# Mutating a minibinder against the MutS2 Smr domain

The target is the Smr domain of endonuclease MutS2 from Staphylococcus haemolyticus.

Target sequence: LHLRGYRYEEAVSELDQYIDQAVLSNYEQVYIIHGKGTGALQKAVQNHLNKHKSVKSYRGGMPSEGGFGVTVAELK

Starting binder sequence: QDEYSGALDFDAKRRPPFPDPDSPPVFDPVTGREYPVILILQRGEDAFAVFFDDDNQRYRRVRITRSQLRRLLQ

All structures and binding effects described here come from computation, not experiment.

## Round 1: Phe10Tyr

Phe10Tyr leaves the ranking essentially unchanged and is not kept. The binder's loop residue Phe10 rests against target Gln21, whereas tyrosine finds no lasting partner. The pose shifts and binder Tyr59 picks up target Glu14, which may offset the loss.

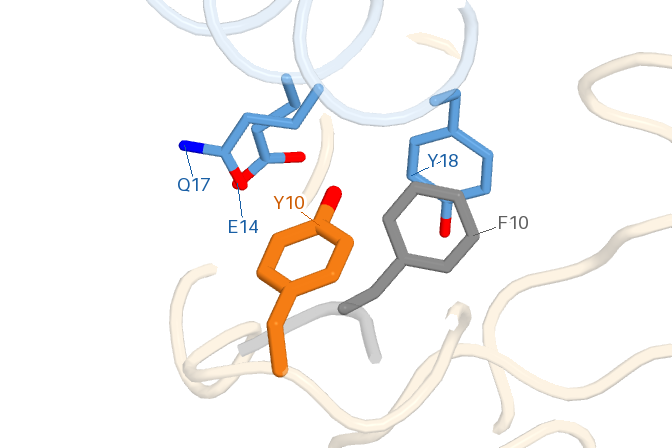
Phe10Tyr with target Glu14, Gln17 and Tyr18, showing the old side chain in gray, the new one in orange and target residues in blue. Only one of the repeated predictions is pictured each time, with dashes for its possible hydrogen bonds; the text counts only contacts that most of the models share.

## Round 2: Leu8Lys/Val37Leu

Leu8Lys/Val37Leu ranks worse than the starting design and is dropped. In the binder's loops, Leu8 originally touches target Gln21 and Val37 touches target Ile33. The variant cannot be placed reliably, so contacts do not show whether the new charge or the larger aliphatic group is responsible.

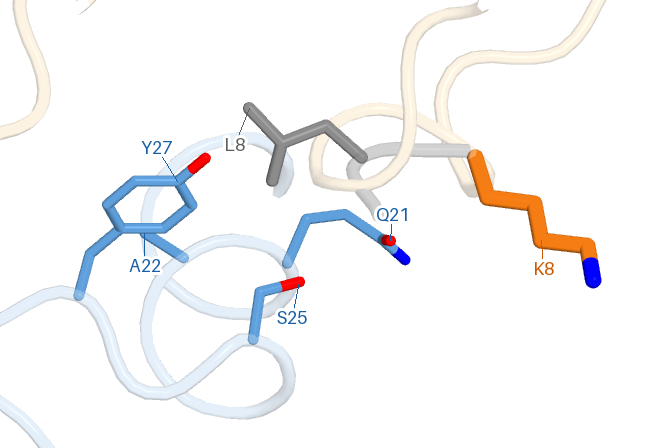
Leu8Lys with target Gln21, Ala22, Ser25 and Tyr27.

## Round 3: Leu8Tyr/Arg43Glu

With Leu8Tyr/Arg43Glu the modelled interaction gets weaker, and the starting design stands. Arg43, on binder strand 3, hydrogen-bonds to the backbone of target Ser25 and lies against Asn26 and Tyr27. Glutamate cannot donate such a bond and might be repelled by nearby target Glu28. However, the variant's pose is uncertain, and replacing Leu8 beside target Gln21 could also contribute.

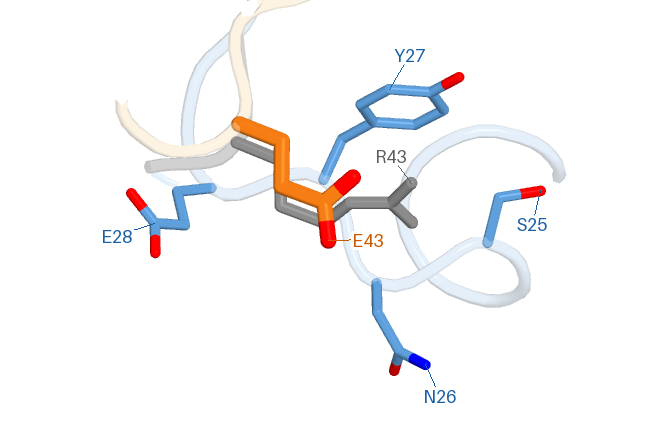
Arg43Glu with target Ser25, Asn26, Tyr27 and Glu28.

## Round 4: Pro17Val/Tyr59Lys

Pro17Val/Tyr59Lys has a large positive predicted effect and becomes the best design so far. The binder's loop residue Pro17 only grazes target Tyr6 and Tyr18, but in the shifted pose Val17 settles against target Arg7, Ala11 and Leu41. Binder Arg14 also gains a salt bridge to target Glu10. On binder strand 5, Lys59 still lies against target Tyr18, without the hydrogen bond that tyrosine made.

Removing proline's ring plausibly lets the loop fit the target's helical surface, although the two mutations are not tested separately.

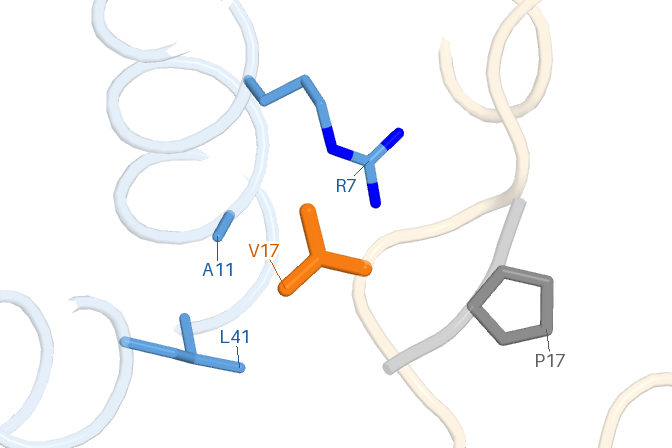
Pro17Val with target Arg7, Ala11 and Leu41.

## Round 5: Arg61Lys

Arg61Lys ranks about level with the best design so far and is not adopted. On binder strand 5, Arg61 hydrogen-bonds to target Tyr27, which the shorter lysine scarcely reaches. Either that bond matters little or a new contact between binder Phe18 and target Leu41 compensates.

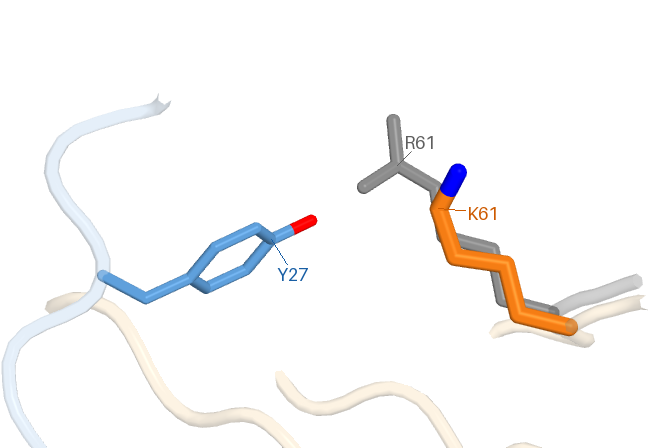
Arg61Lys with target Tyr27.

## Round 6: Arg14Phe/Arg43Val

Arg14Phe/Arg43Val is far inferior by the score and is discarded. Binder Arg14 pairs with target Glu10, while Arg43 bonds to the backbone of target Ser25. Neither hydrophobic replacement can supply those side-chain interactions. This is a plausible cause, though no dependable pose is available to check it.

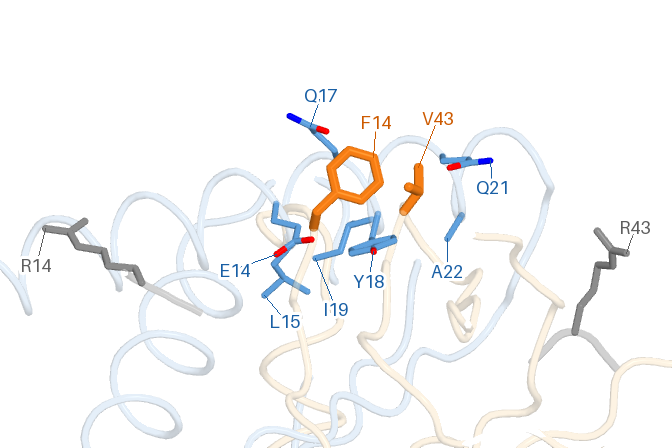
Arg14Phe/Arg43Val with target residues including Glu14, Gln17, Tyr18 and Gln21.

## Round 7: Phe10Arg/Gln42Ser

Phe10Arg/Gln42Ser makes the modelled interaction stronger, and both mutations are carried forward. Binder position 10 has no persistent contact before or after the change. On strand 3, Ser42 preserves the backbone hydrogen bonds to target Glu28 and Gln29, but trades glutamine's contacts with target Tyr31 for a further hydrogen bond to Gln29. Binder Arg43 additionally meets target Glu28.

These contacts suggest that a small polar residue suits the paired strands, but a contribution from Arg10 cannot be excluded.

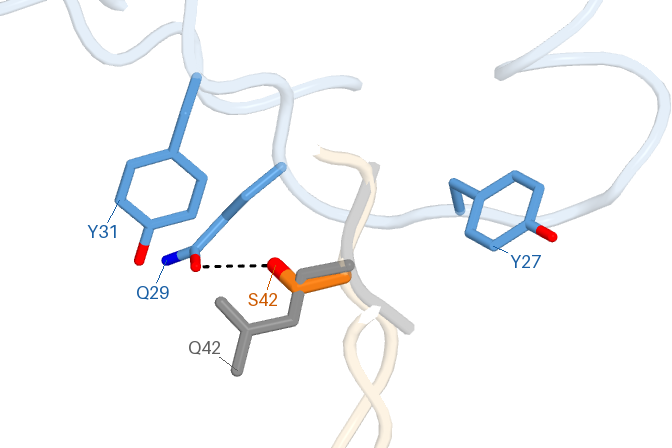
Gln42Ser with target Tyr27, Gln29 and Tyr31.

## Round 8: Arg14Glu/Arg43Ile

The predicted effect of Arg14Glu/Arg43Ile is strongly negative, so the pair is rejected. In the best design so far, binder Arg14 has no stable partner, whereas Arg43 engages target Ser25 through Glu28. Isoleucine lacks arginine's reach and hydrogen-bond donors, and glutamate at position 14 might repel target Glu10. Both explanations are tentative, since the variant has no well-defined placement.

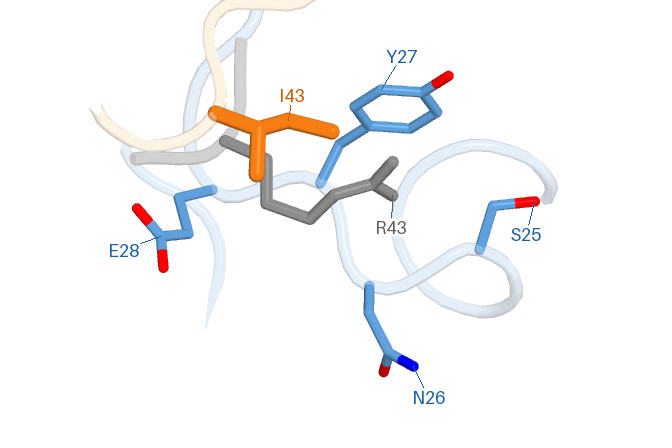
Arg43Ile with target Ser25, Asn26, Tyr27 and Glu28.

## Round 9: Val17Phe/Val37Asn

Val17Phe/Val37Asn ranks far worse and is set aside. Beforehand, binder Val17 sits against target Arg7 and Ala11; afterwards, the model settles on no trustworthy arrangement. Phenylalanine may be too bulky for that site, or asparagine too polar for position 37, which meets target Ile33 in the starting design.

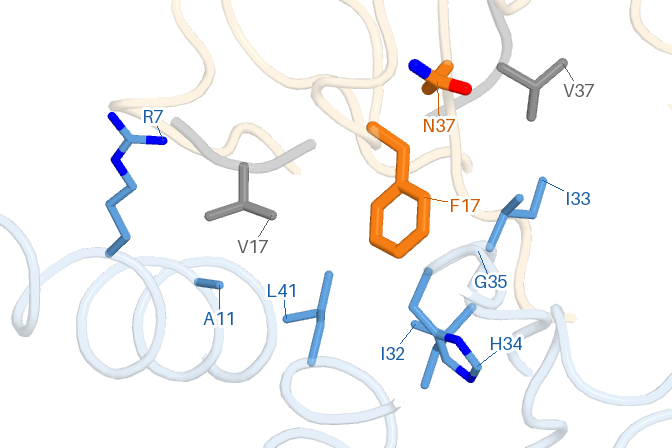
Val17Phe/Val37Asn with target residues including Arg7, Ala11, Ile33 and Leu41.

## Round 10: Tyr4Phe/Lys59Pro

The predicted effect of Tyr4Phe/Lys59Pro is neutral, and neither mutation is retained. Binder Lys59 at this stage forms a salt bridge with target Glu14 and a hydrogen bond with Tyr18; proline keeps only the packing against Tyr18. Meanwhile, the binder's previously unengaged loop position 4 meets target Gln21, Ala22 and Tyr27, and binder Leu8 reaches target Tyr18. Added packing may balance the lost polar interactions.

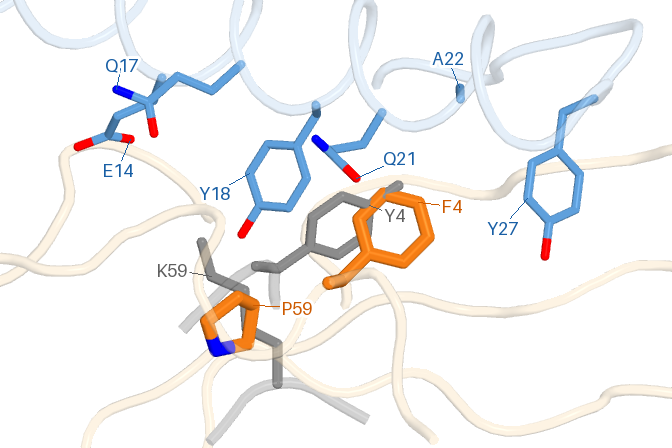
Tyr4Phe/Lys59Pro with target residues including Glu14, Tyr18, Gln21 and Tyr27.

## Round 11: Ala7Thr

Ala7Thr is about equal by the score, leaving the best design so far in place. Neither residue at this binder loop position holds a contact with the target, which probably explains the indifference.

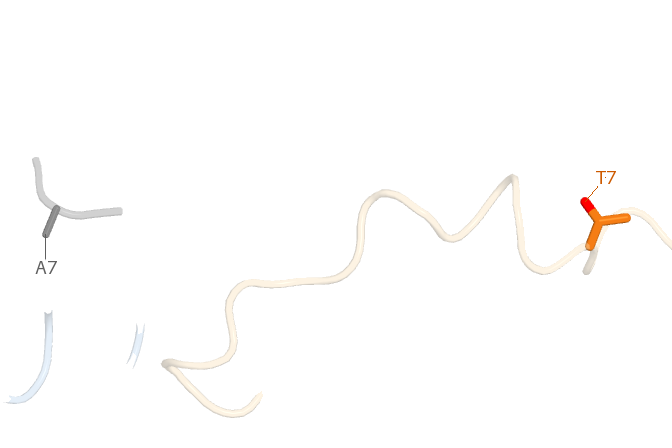
Ala7Thr, with no target residue near enough to be drawn.

## Round 12: Asp20Gly

With Asp20Gly the modelled interaction gets much stronger, and the mutation is kept. The binder's loop residue Asp20 only brushes target His34 and Gly35, and glycine makes no sustained contact. Earlier in the loop, however, binder Arg15 gains a backbone hydrogen bond to target Arg7.

The benefit belongs to this single mutation but appears indirect. Glycine allows backbone angles that other residues disfavor and may help the loop seat itself; removing a negative charge may also help.

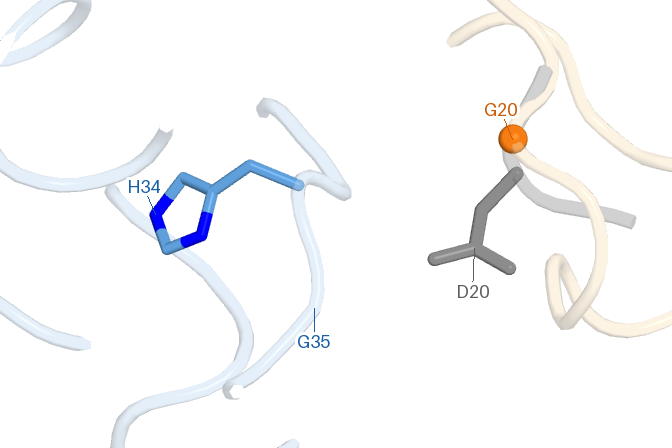
Asp20Gly with target His34 and Gly35.

## Round 13: Leu39Ile

Leu39Ile makes no appreciable difference to the ranking and is not taken forward. On binder strand 3, both isomers nestle against target Tyr18 and Val30, so the site seems to tolerate different branching at the same size. Binder Val17 loses its contact with target Arg7 at no evident cost.

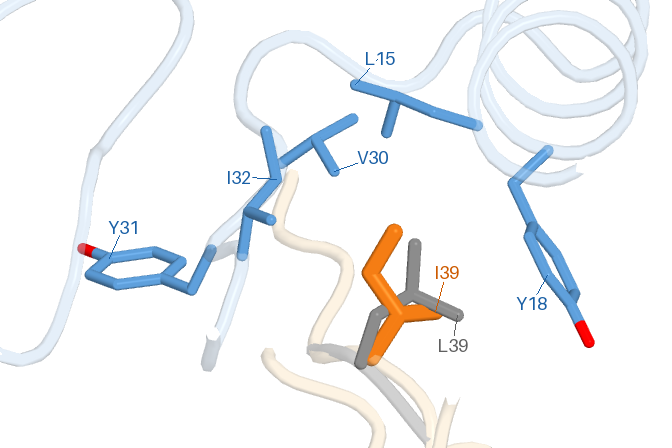
Leu39Ile with target Leu15, Tyr18, Val30, Tyr31 and Ile32.

## Round 14: Lys59Ile/Arg61Met

Lys59Ile/Arg61Met is inferior by the score and is dropped. Binder Ile59 still touches target Tyr18 but loses lysine's hydrogen bond, and Met61 hardly reaches target Tyr27, to which arginine bonded. Backbone hydrogen bonds from binder Arg15 to target Arg7 and from binder Phe18 to target Glu14 also disappear, although Phe18 gains target Leu41.

Each strand 5 hydrogen bond is given up without net penalty in an earlier round. The cost here may therefore reflect their joint loss, the removal of two positive charges or the disturbed loop.

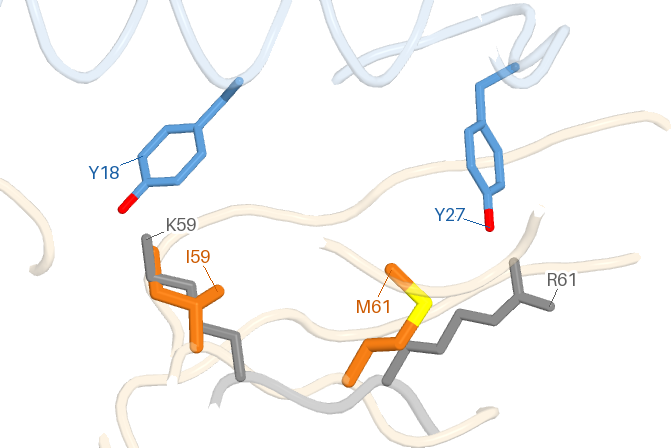
Lys59Ile/Arg61Met with target Tyr18 and Tyr27.

## Round 15: Leu69Ala

Leu69Ala makes the modelled interaction much weaker and is rejected. Leu69, in the binder's helix, leans on target Tyr31, a contact that the small alanine loses. Binder Arg14, Arg15 and Pro24 also lose their respective interactions with target Glu10, Arg7 and Ile33. The leucine thus seems both to cover an aromatic surface and to help orient the binder as a whole.

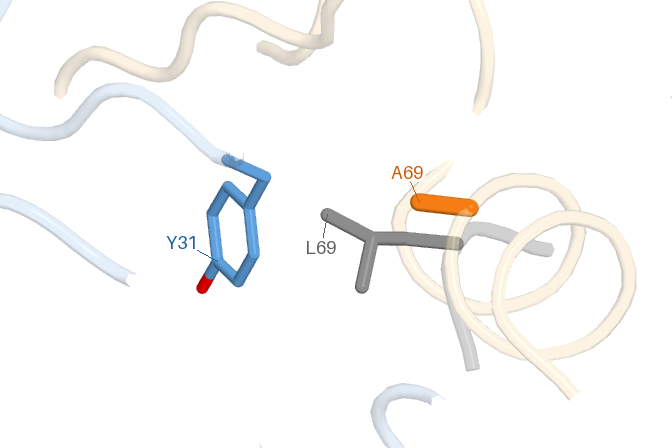
Leu69Ala with target Tyr31.

## Round 16: Leu39Trp/Arg43Lys

Leu39Trp/Arg43Lys has a large negative predicted effect and is not kept. Where binder Leu39 meets target Tyr18 and Val30, tryptophan spreads over Glu14, Leu15, Tyr18 and Ile32, and the pose shifts. Binder Lys43 stays beside target Tyr27 and Glu28 but lacks arginine's bonds to the backbone of Ser25 and Asn26.

Binder Phe18 and Leu73 gain interactions with target Leu41 and Gly66, while binder Tyr4, Arg14 and Arg15 lose theirs with target Gln21, Glu10 and Arg7. The bulky indole may displace the binder, or the missing arginine bonds may let it slip.

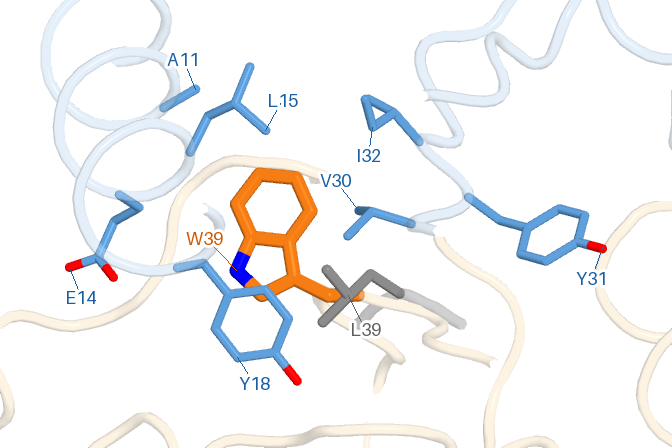
Leu39Trp with target residues including Glu14, Leu15, Tyr18, Val30 and Ile32.

## The resulting design and the target's preferences

The best design overall carries Phe10Arg/Pro17Val/Asp20Gly/Gln42Ser/Tyr59Lys. It ranks far better than the start, and its interface is predicted with confidence.

Final binder sequence: QDEYSGALDRDAKRRPVFPGPDSPPVFDPVTGREYPVILILSRGEDAFAVFFDDDNQRKRRVRITRSQLRRLLQ

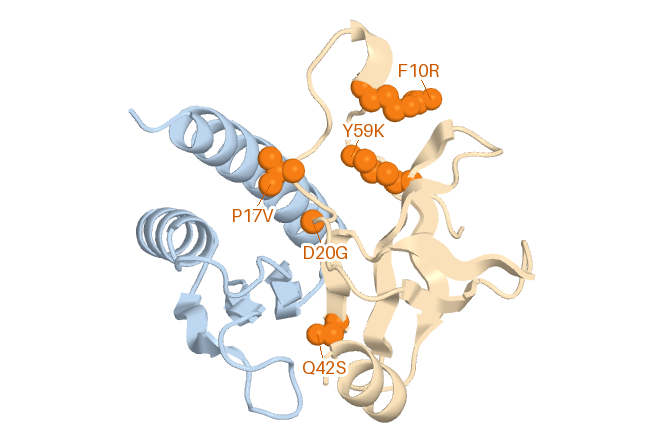
The whole final complex, with the target in pale blue, the binder in pale orange and side chains that differ from the start as orange spheres.

The predictions favor a binder that pairs a strand with the target's, through backbone hydrogen bonds from binder Ile40 and Ser42 to target Glu28, Gln29 and Tyr31. Medium-sized aliphatic residues at binder positions 37 to 41 cover target Tyr18, Tyr27, Val30, Tyr31 and Ile33, with leucine or isoleucine serving at 39. A small polar side chain appears to suit 42. Position 69 favors leucine's bulk against target Tyr31, a preference isolated by a single mutation.

They also favor a loop at binder positions 14 to 18 that lies along target Arg7, Glu10, Ala11 and Glu14, with arginine at 14, valine at 17 and a nearby glycine at 20. Only the glycine's benefit is demonstrated alone. Arginine is the safest choice at 43, where it bonds to the target backbone: every variant replacing it ranks worse, although each carries a second mutation.

The changes to avoid, by these predictions, are shrinking binder Leu69 to alanine and, less certainly, replacing Arg43 or Val37, placing large aromatics at 17 or 39, or making both 59 and 61 hydrophobic.